# Reading a nanobody interface on ribonuclease P protein component 1

The binder, a nanobody, covers a patch of strands, with helical and loop residues alongside, on ribonuclease P protein component 1 from Heimdallarchaeum. This surface mixes positively charged and hydrophobic side chains. All structures and binding effects described here are computed, and none has been measured.

Target sequence: MIFNKKLYIWAKLAVGIHGYYIEIVKSSIESLSNLSGVVVDETAHMIKVLSQDKIRTIPKKGSVFKITIEPGLTVRVNGENLLGKPEDRMKKKKYSW

Starting nanobody: QVQLQESGGGLVQAGDSLRLSCAASGRTDSIYAMGWFRQAPGKEREFVAASDDGTKYADSVKGRFTISRNNAKNTVYLQMNSLKPEDTAVYYCVASDFTIDEGDTSDDDDYYWGQGTQVTVSS

Numbering runs sequentially along each chain, not by an antibody scheme. Each mutant changes a residue in one of the nanobody's binding loops (CDR1, CDR2 or CDR3) and is compared with the parent sequence, the best design up to that point.

## Thr99 to Ala

What happens when Thr99 in CDR3 becomes Ala? The mutant ranks far lower and has no reliable pose. Threonine lies against the target's Gly72 and Leu73 and hydrogen-bonds to the backbone of its Thr74 through both main chain and side chain. Alanine lacks the hydroxyl and some bulk, which probably weakens this anchor.

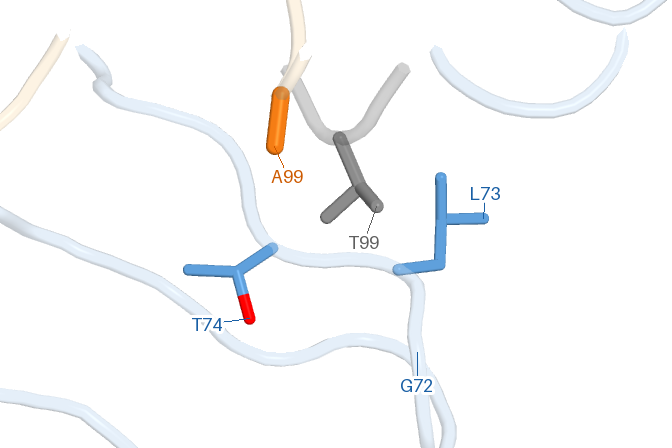
Thr99 to Ala beside target Gly72, Leu73 and Thr74, with the old side chain gray, the new one orange and target residues blue. Dashes in these pictures mark polar contacts in a single prediction; the text goes by what most predictions agree on, which may be fewer bonds.

## Tyr32 to Trp

How does Trp fare in place of Tyr32 in CDR1? It is computed to be unfavorable. Tyrosine rests on the target's Lys66 and Thr74, whereas the larger ring trades Lys66 for Arg76, apparently a poor exchange.

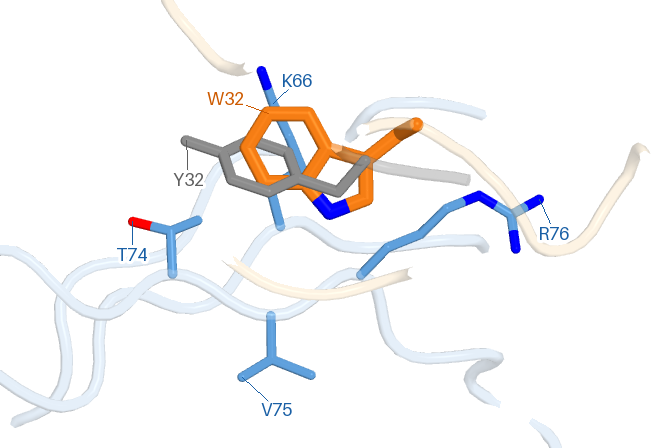
Tyr32 to Trp with target Lys66, Thr74, Val75 and Arg76.

## Ser30 to Leu

What if Ser30 in CDR1 becomes Leu? The mutation is predicted to stabilize the complex, and this mutant becomes the parent sequence. Serine only grazes the target's Arg76, but leucine settles against its Val64 and Asn78.

Nearby, the binder's Asp29 gains a salt bridge to target Lys26, while binder Ile31 and Tyr32 both engage target Arg76. A hydrophobic foothold seems to seat the whole loop.

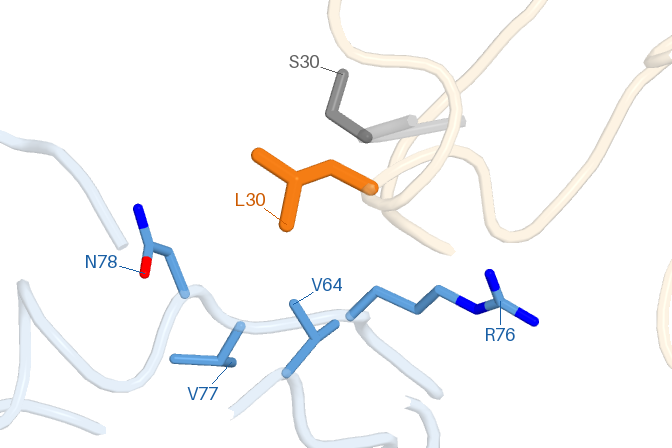
Ser30 to Leu with target Val64, Arg76, Val77 and Asn78.

## Leu30 to Ile

What does the isomer Ile do at position 30? It ranks lower than Leu. Contact with target Val64 and Asn78 gives way to a faint touch on Arg76. The binder also loses the Asp29 salt bridge, the Ile31 backbone bond and Phe98's contact with target Trp97. Isoleucine branches closer to the backbone, so shape evidently matters as well as hydrophobicity.

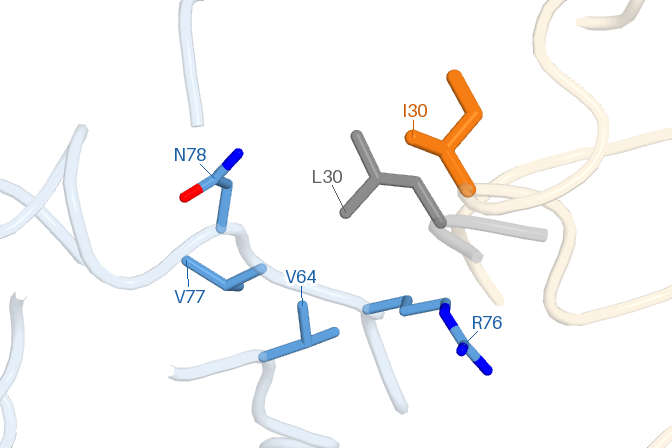
Leu30 to Ile with target Val64, Arg76, Val77 and Asn78.

## Tyr32 to Trp alongside Leu30

How does Tyr32 to Trp behave with Leu30 present? It is predicted to destabilize the complex greatly. The ring keeps target Lys66, Thr74 and Arg76, and binder Asp53 gains a hydrogen bond to Thr74. However, the binder's Leu30 packing and Asp29 salt bridge disappear, suggesting that the extra bulk displaces the loop.

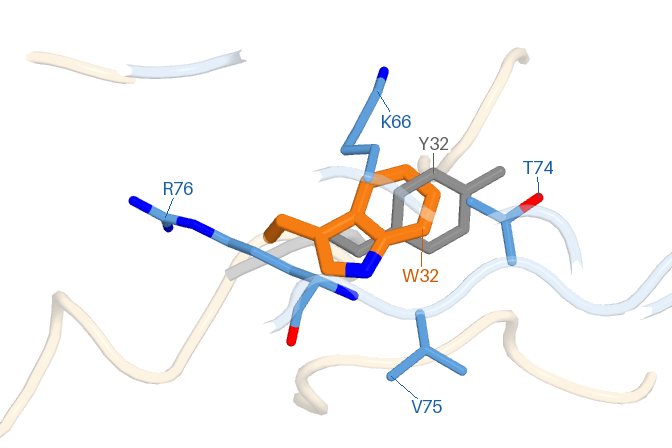
Tyr32 to Trp with target Lys66, Thr74, Val75 and Arg76.

## Asp29 to Ser

What follows from changing Asp29 in CDR1 to Ser? The ranking hardly moves, and the parent sequence stays. The salt bridge to target Lys26 and backbone bond to Arg76 go, leaving only glancing contacts. Binder Leu30 gains packing against target Arg76 and Val77, which may compensate.

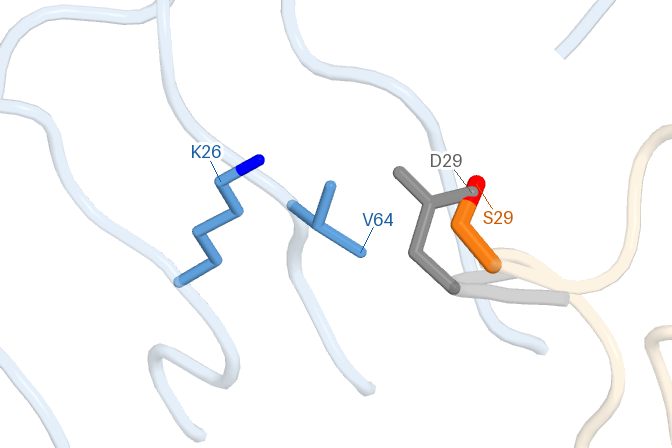
Asp29 to Ser with target Lys26 and Val64.

## Asp97 to Val

How does the binder respond when its Asp97, in CDR3, becomes Val? The mutation is computed to be highly unfavorable, with no dependable pose. Aspartate pairs its backbone with that of target Arg76, and both touches and hydrogen-bonds to target Trp97. Valine's branch near the main chain may disturb that arrangement.

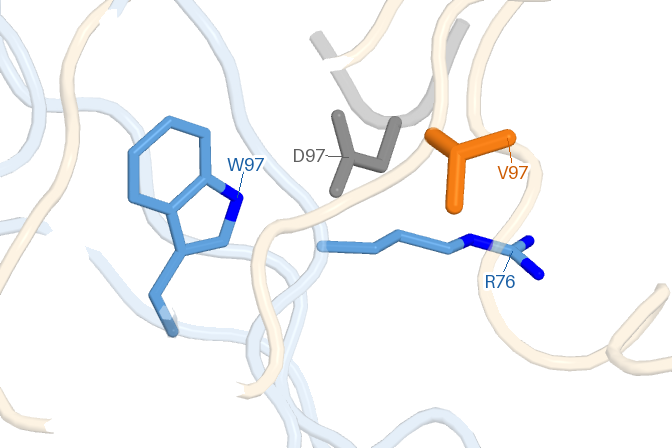
Binder Asp97 to Val, laid onto the parent's pose, with target Arg76 and Trp97.

## Ile31 to Asp

What does Asp bring in place of Ile31 in CDR1? The mutant ranks far lower. The backbone bond to target Arg76 survives, and binder Asp52 gains a salt bridge to that arginine. Yet binder Asp29 loses its bonds to target Lys26 and Arg76, and binder Tyr32 leaves target Lys66. Isoleucine may support the loop's shape in a way aspartate cannot.

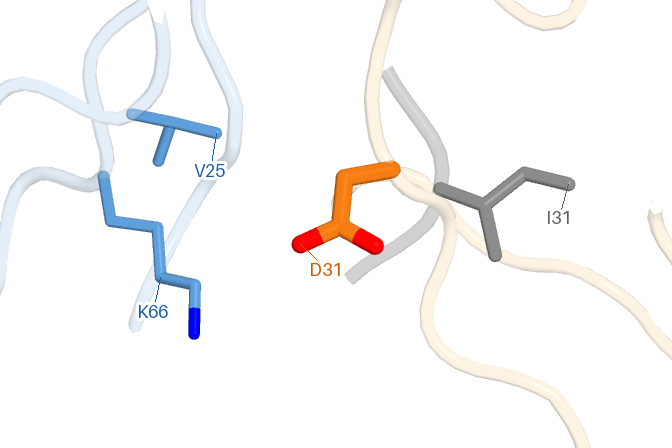
Ile31 to Asp with target Val25 and Lys66.

## Asp53 to Gly

What comes of replacing Asp53 in CDR2 with Gly? Strong destabilization is predicted, and no trustworthy pose emerges. Aspartate forms a salt bridge with target Lys66. Glycine removes the charge and adds flexibility, and either could be responsible.

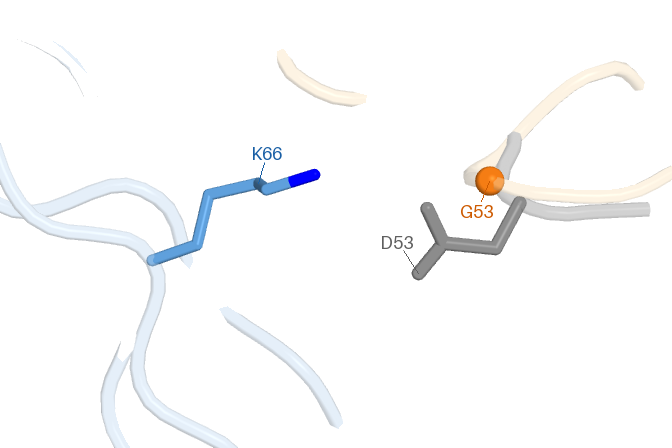
Asp53 to Gly with target Lys66.

## Asp97 to Ile

Where does the binder rank with Ile in place of its Asp97? It ranks far lower, without a credible pose. Like valine, isoleucine branches at its first side-chain carbon, which may fit poorly where the backbone pairs with target Arg76 beside target Trp97.

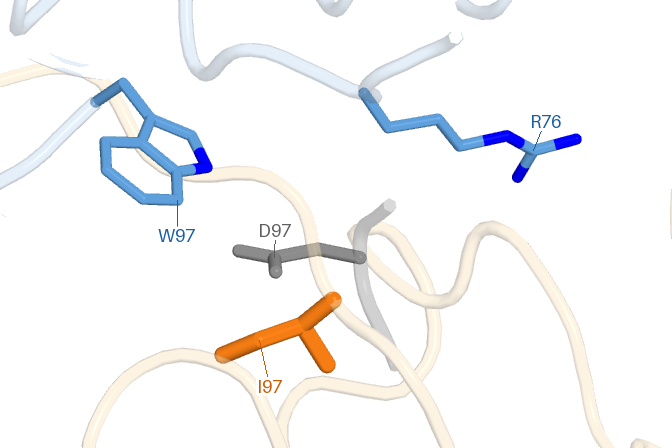
Binder Asp97 to Ile, laid onto the parent's pose, with target Arg76 and Trp97.

## Ile31 to Ser

What is the effect of a small, neutral Ser at Ile31? It is computed to be unfavorable. The position loses its backbone bond to target Arg76, binder Asp29 loses target Lys26, and binder Leu30 leaves target Asn78. Both polar replacements unsettle their neighbors, consistent with isoleucine bracing CDR1.

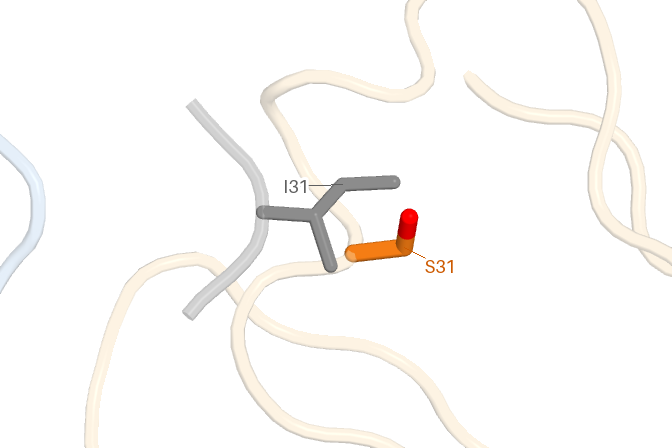
Ile31 to Ser, with no target residue close enough to draw.

## Asp29 to Phe

How does an aromatic Phe compare with Asp29? This mutant ranks far lower and cannot be placed with confidence. Serine gave up the salt bridge to target Lys26 at little cost, so the large hydrophobic ring is a likelier cause than the missing charge.

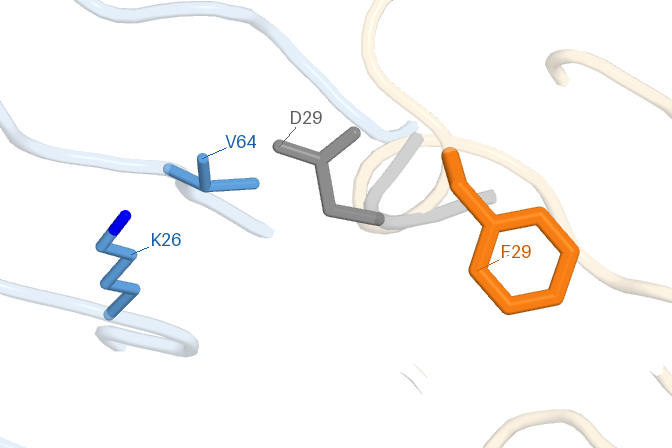
Asp29 to Phe with target Lys26 and Val64.

## Tyr32 to Arg

What happens if Tyr32 becomes Arg? The mutation is predicted to destabilize the complex severely, leaving no reliable pose. Tyrosine lies against target Lys66, Thr74 and Arg76, so arginine would bring positive charge to an already positive spot, probably causing repulsion.

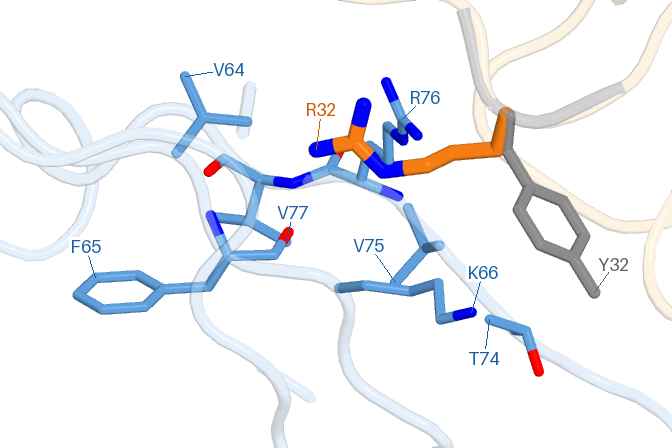
Tyr32 to Arg, laid onto the parent's pose, with target residues including Lys66, Thr74 and Arg76.

## Asp97 to His

What does His do in place of the binder's Asp97? It ranks far higher, and the parent sequence now carries both Leu30 and His97. Histidine keeps the backbone pairing with target Arg76 and the packing against target Trp97, although the hydrogen bond to that tryptophan goes. Binder Leu30 adds target Val77, while binder Arg27 comes near the like charge of target Lys26.

A flat ring that branches farther out than Val or Ile may suit the tryptophan, but the contacts do not fully explain so large a gain.

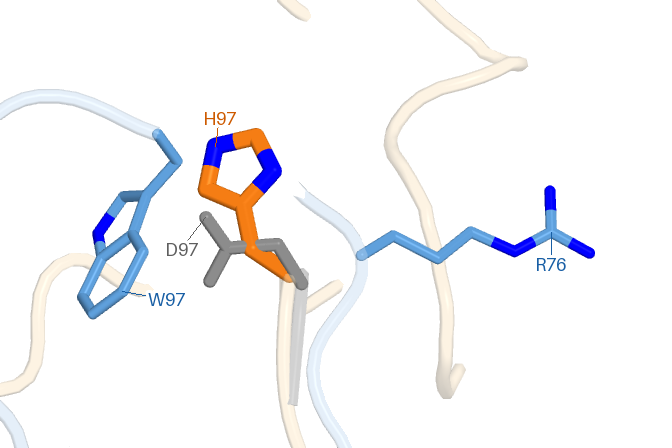
Binder Asp97 to His with target Arg76 and Trp97.

## Asp110 to Tyr

How does Tyr fare at Asp110 in CDR3? It is computed to be about neutral and is not kept. Aspartate touches target Lys6 and Trp97 and hydrogen-bonds to the latter. Tyrosine instead lies against target Lys5 and Lys6 and bonds to the Lys5 backbone, while binder Asp109 gains a backbone bond to Lys6. The exchange appears even.

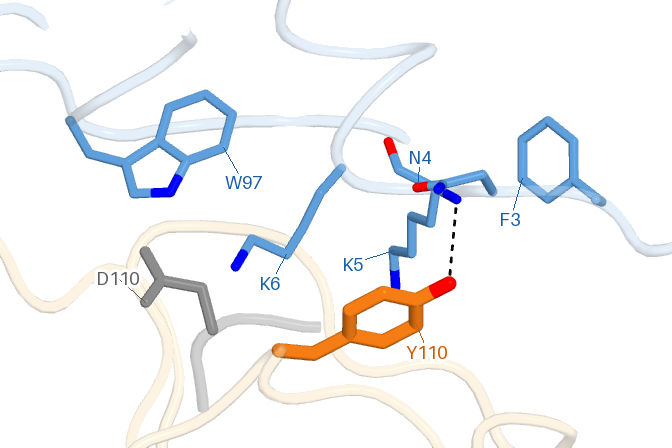
Asp110 to Tyr with target residues including Lys5, Lys6 and Trp97.

## Asp108 to Asn

Does changing Asp108 in CDR3 to Asn matter? The mutant ranks about level with the parent sequence, which is retained. Neither residue makes lasting contact with the target, and binder Asp110 loses its contact with target Lys6 at no evident cost.

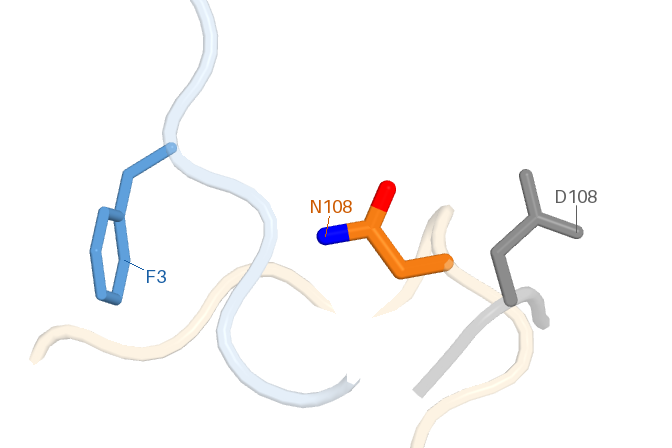
Asp108 to Asn with target Phe3.

## Tyr32 to His

What about the smaller ring of His at Tyr32? Predicted stability is essentially unchanged, so Tyr stays. Histidine keeps target Thr74 and Arg76 but lets go of Lys66, suggesting that this particular contact is dispensable.

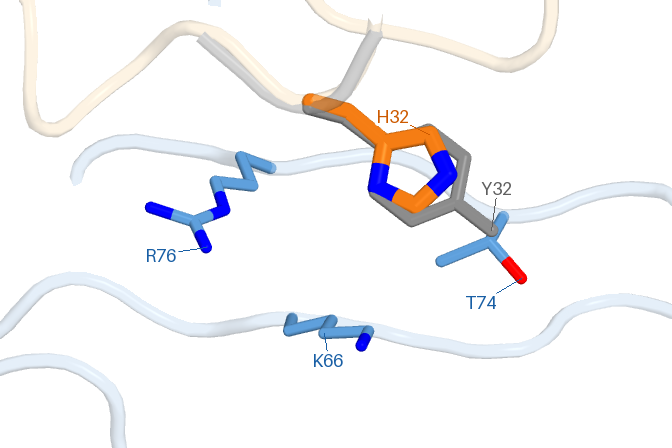
Tyr32 to His with target Lys66, Thr74 and Arg76.

## Tyr32 to Trp alongside Leu30 and His97

How does Tyr32 to Trp play out in the current parent sequence? It ranks lower. The ring touches target Lys66 and Thr74 but loses Arg76, and binder Asp53 loses its salt bridge to Lys66. Different contacts suffer in each background, suggesting that tryptophan is too large to fit without a sacrifice.

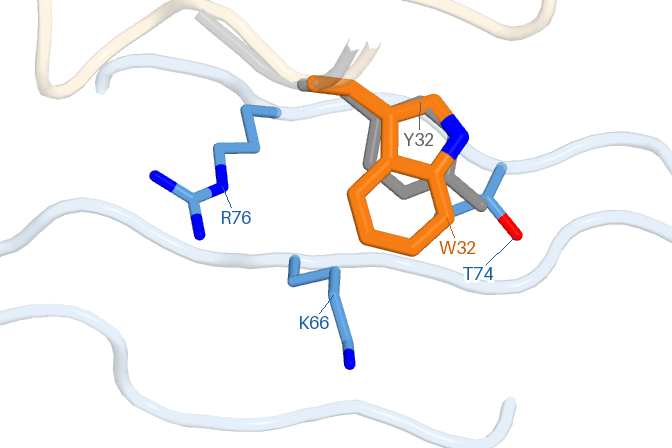
Tyr32 to Trp with target Lys66, Thr74 and Arg76.

## Ile100 to Ser

What results when Ile100 in CDR3 becomes Ser? The change is computed to be very unfavorable, and the pose becomes uncertain. Isoleucine only brushes target Lys5, so direct contacts do not explain this. It may help hold CDR3 in shape.

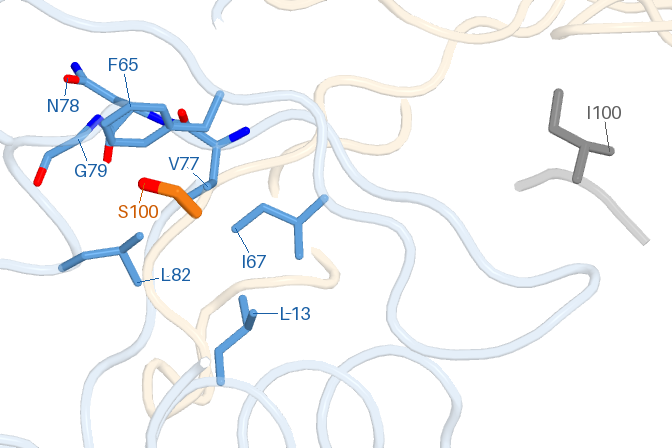
Ile100 to Ser, laid onto the parent's pose, with target residues including Leu13, Phe65, Ile67 and Val77.

## What this target wants from a binder

The best design carries Ser30 to Leu and Asp97 to His. It ranks far higher than the starting nanobody and has a confidently predicted interface.

Final nanobody: QVQLQESGGGLVQAGDSLRLSCAASGRTDLIYAMGWFRQAPGKEREFVAASDDGTKYADSVKGRFTISRNNAKNTVYLQMNSLKPEDTAVYYCVASHFTIDEGDTSDDDDYYWGQGTQVTVSS

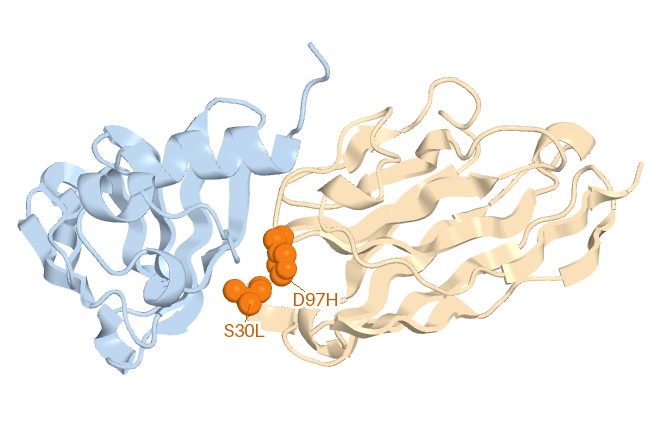
The whole final complex, with the target pale blue, the binder pale orange and the side chains changed from the start as orange spheres.

The predictions favor a CDR3 that pairs its backbone with the target strand at Thr74 and Arg76, using Thr at binder position 99 and His at 97, the latter against target Trp97. Binder Phe98 packs among target Lys5, Ile9, Val75 and Trp97, and binder Asp101 and Asp104 form salt bridges with target Lys5, though none of these was mutated.

In CDR1, the predictions favor Leu30 against target Val64, Val77 and Asn78, and a single ring, Tyr or His, at position 32. They also favor keeping the binder's hydrophobic Ile31 and Ile100, and its Asp53 opposite target Lys66. Binder position 29 accepts Asp or Ser, and positions 108 and 110 tolerate the changes tried.

They disfavor early-branching side chains at binder positions 30 and 97, Phe at 29, Trp or Arg at 32, small polar residues at 31 and 100, and trimming Asp53 or Thr99.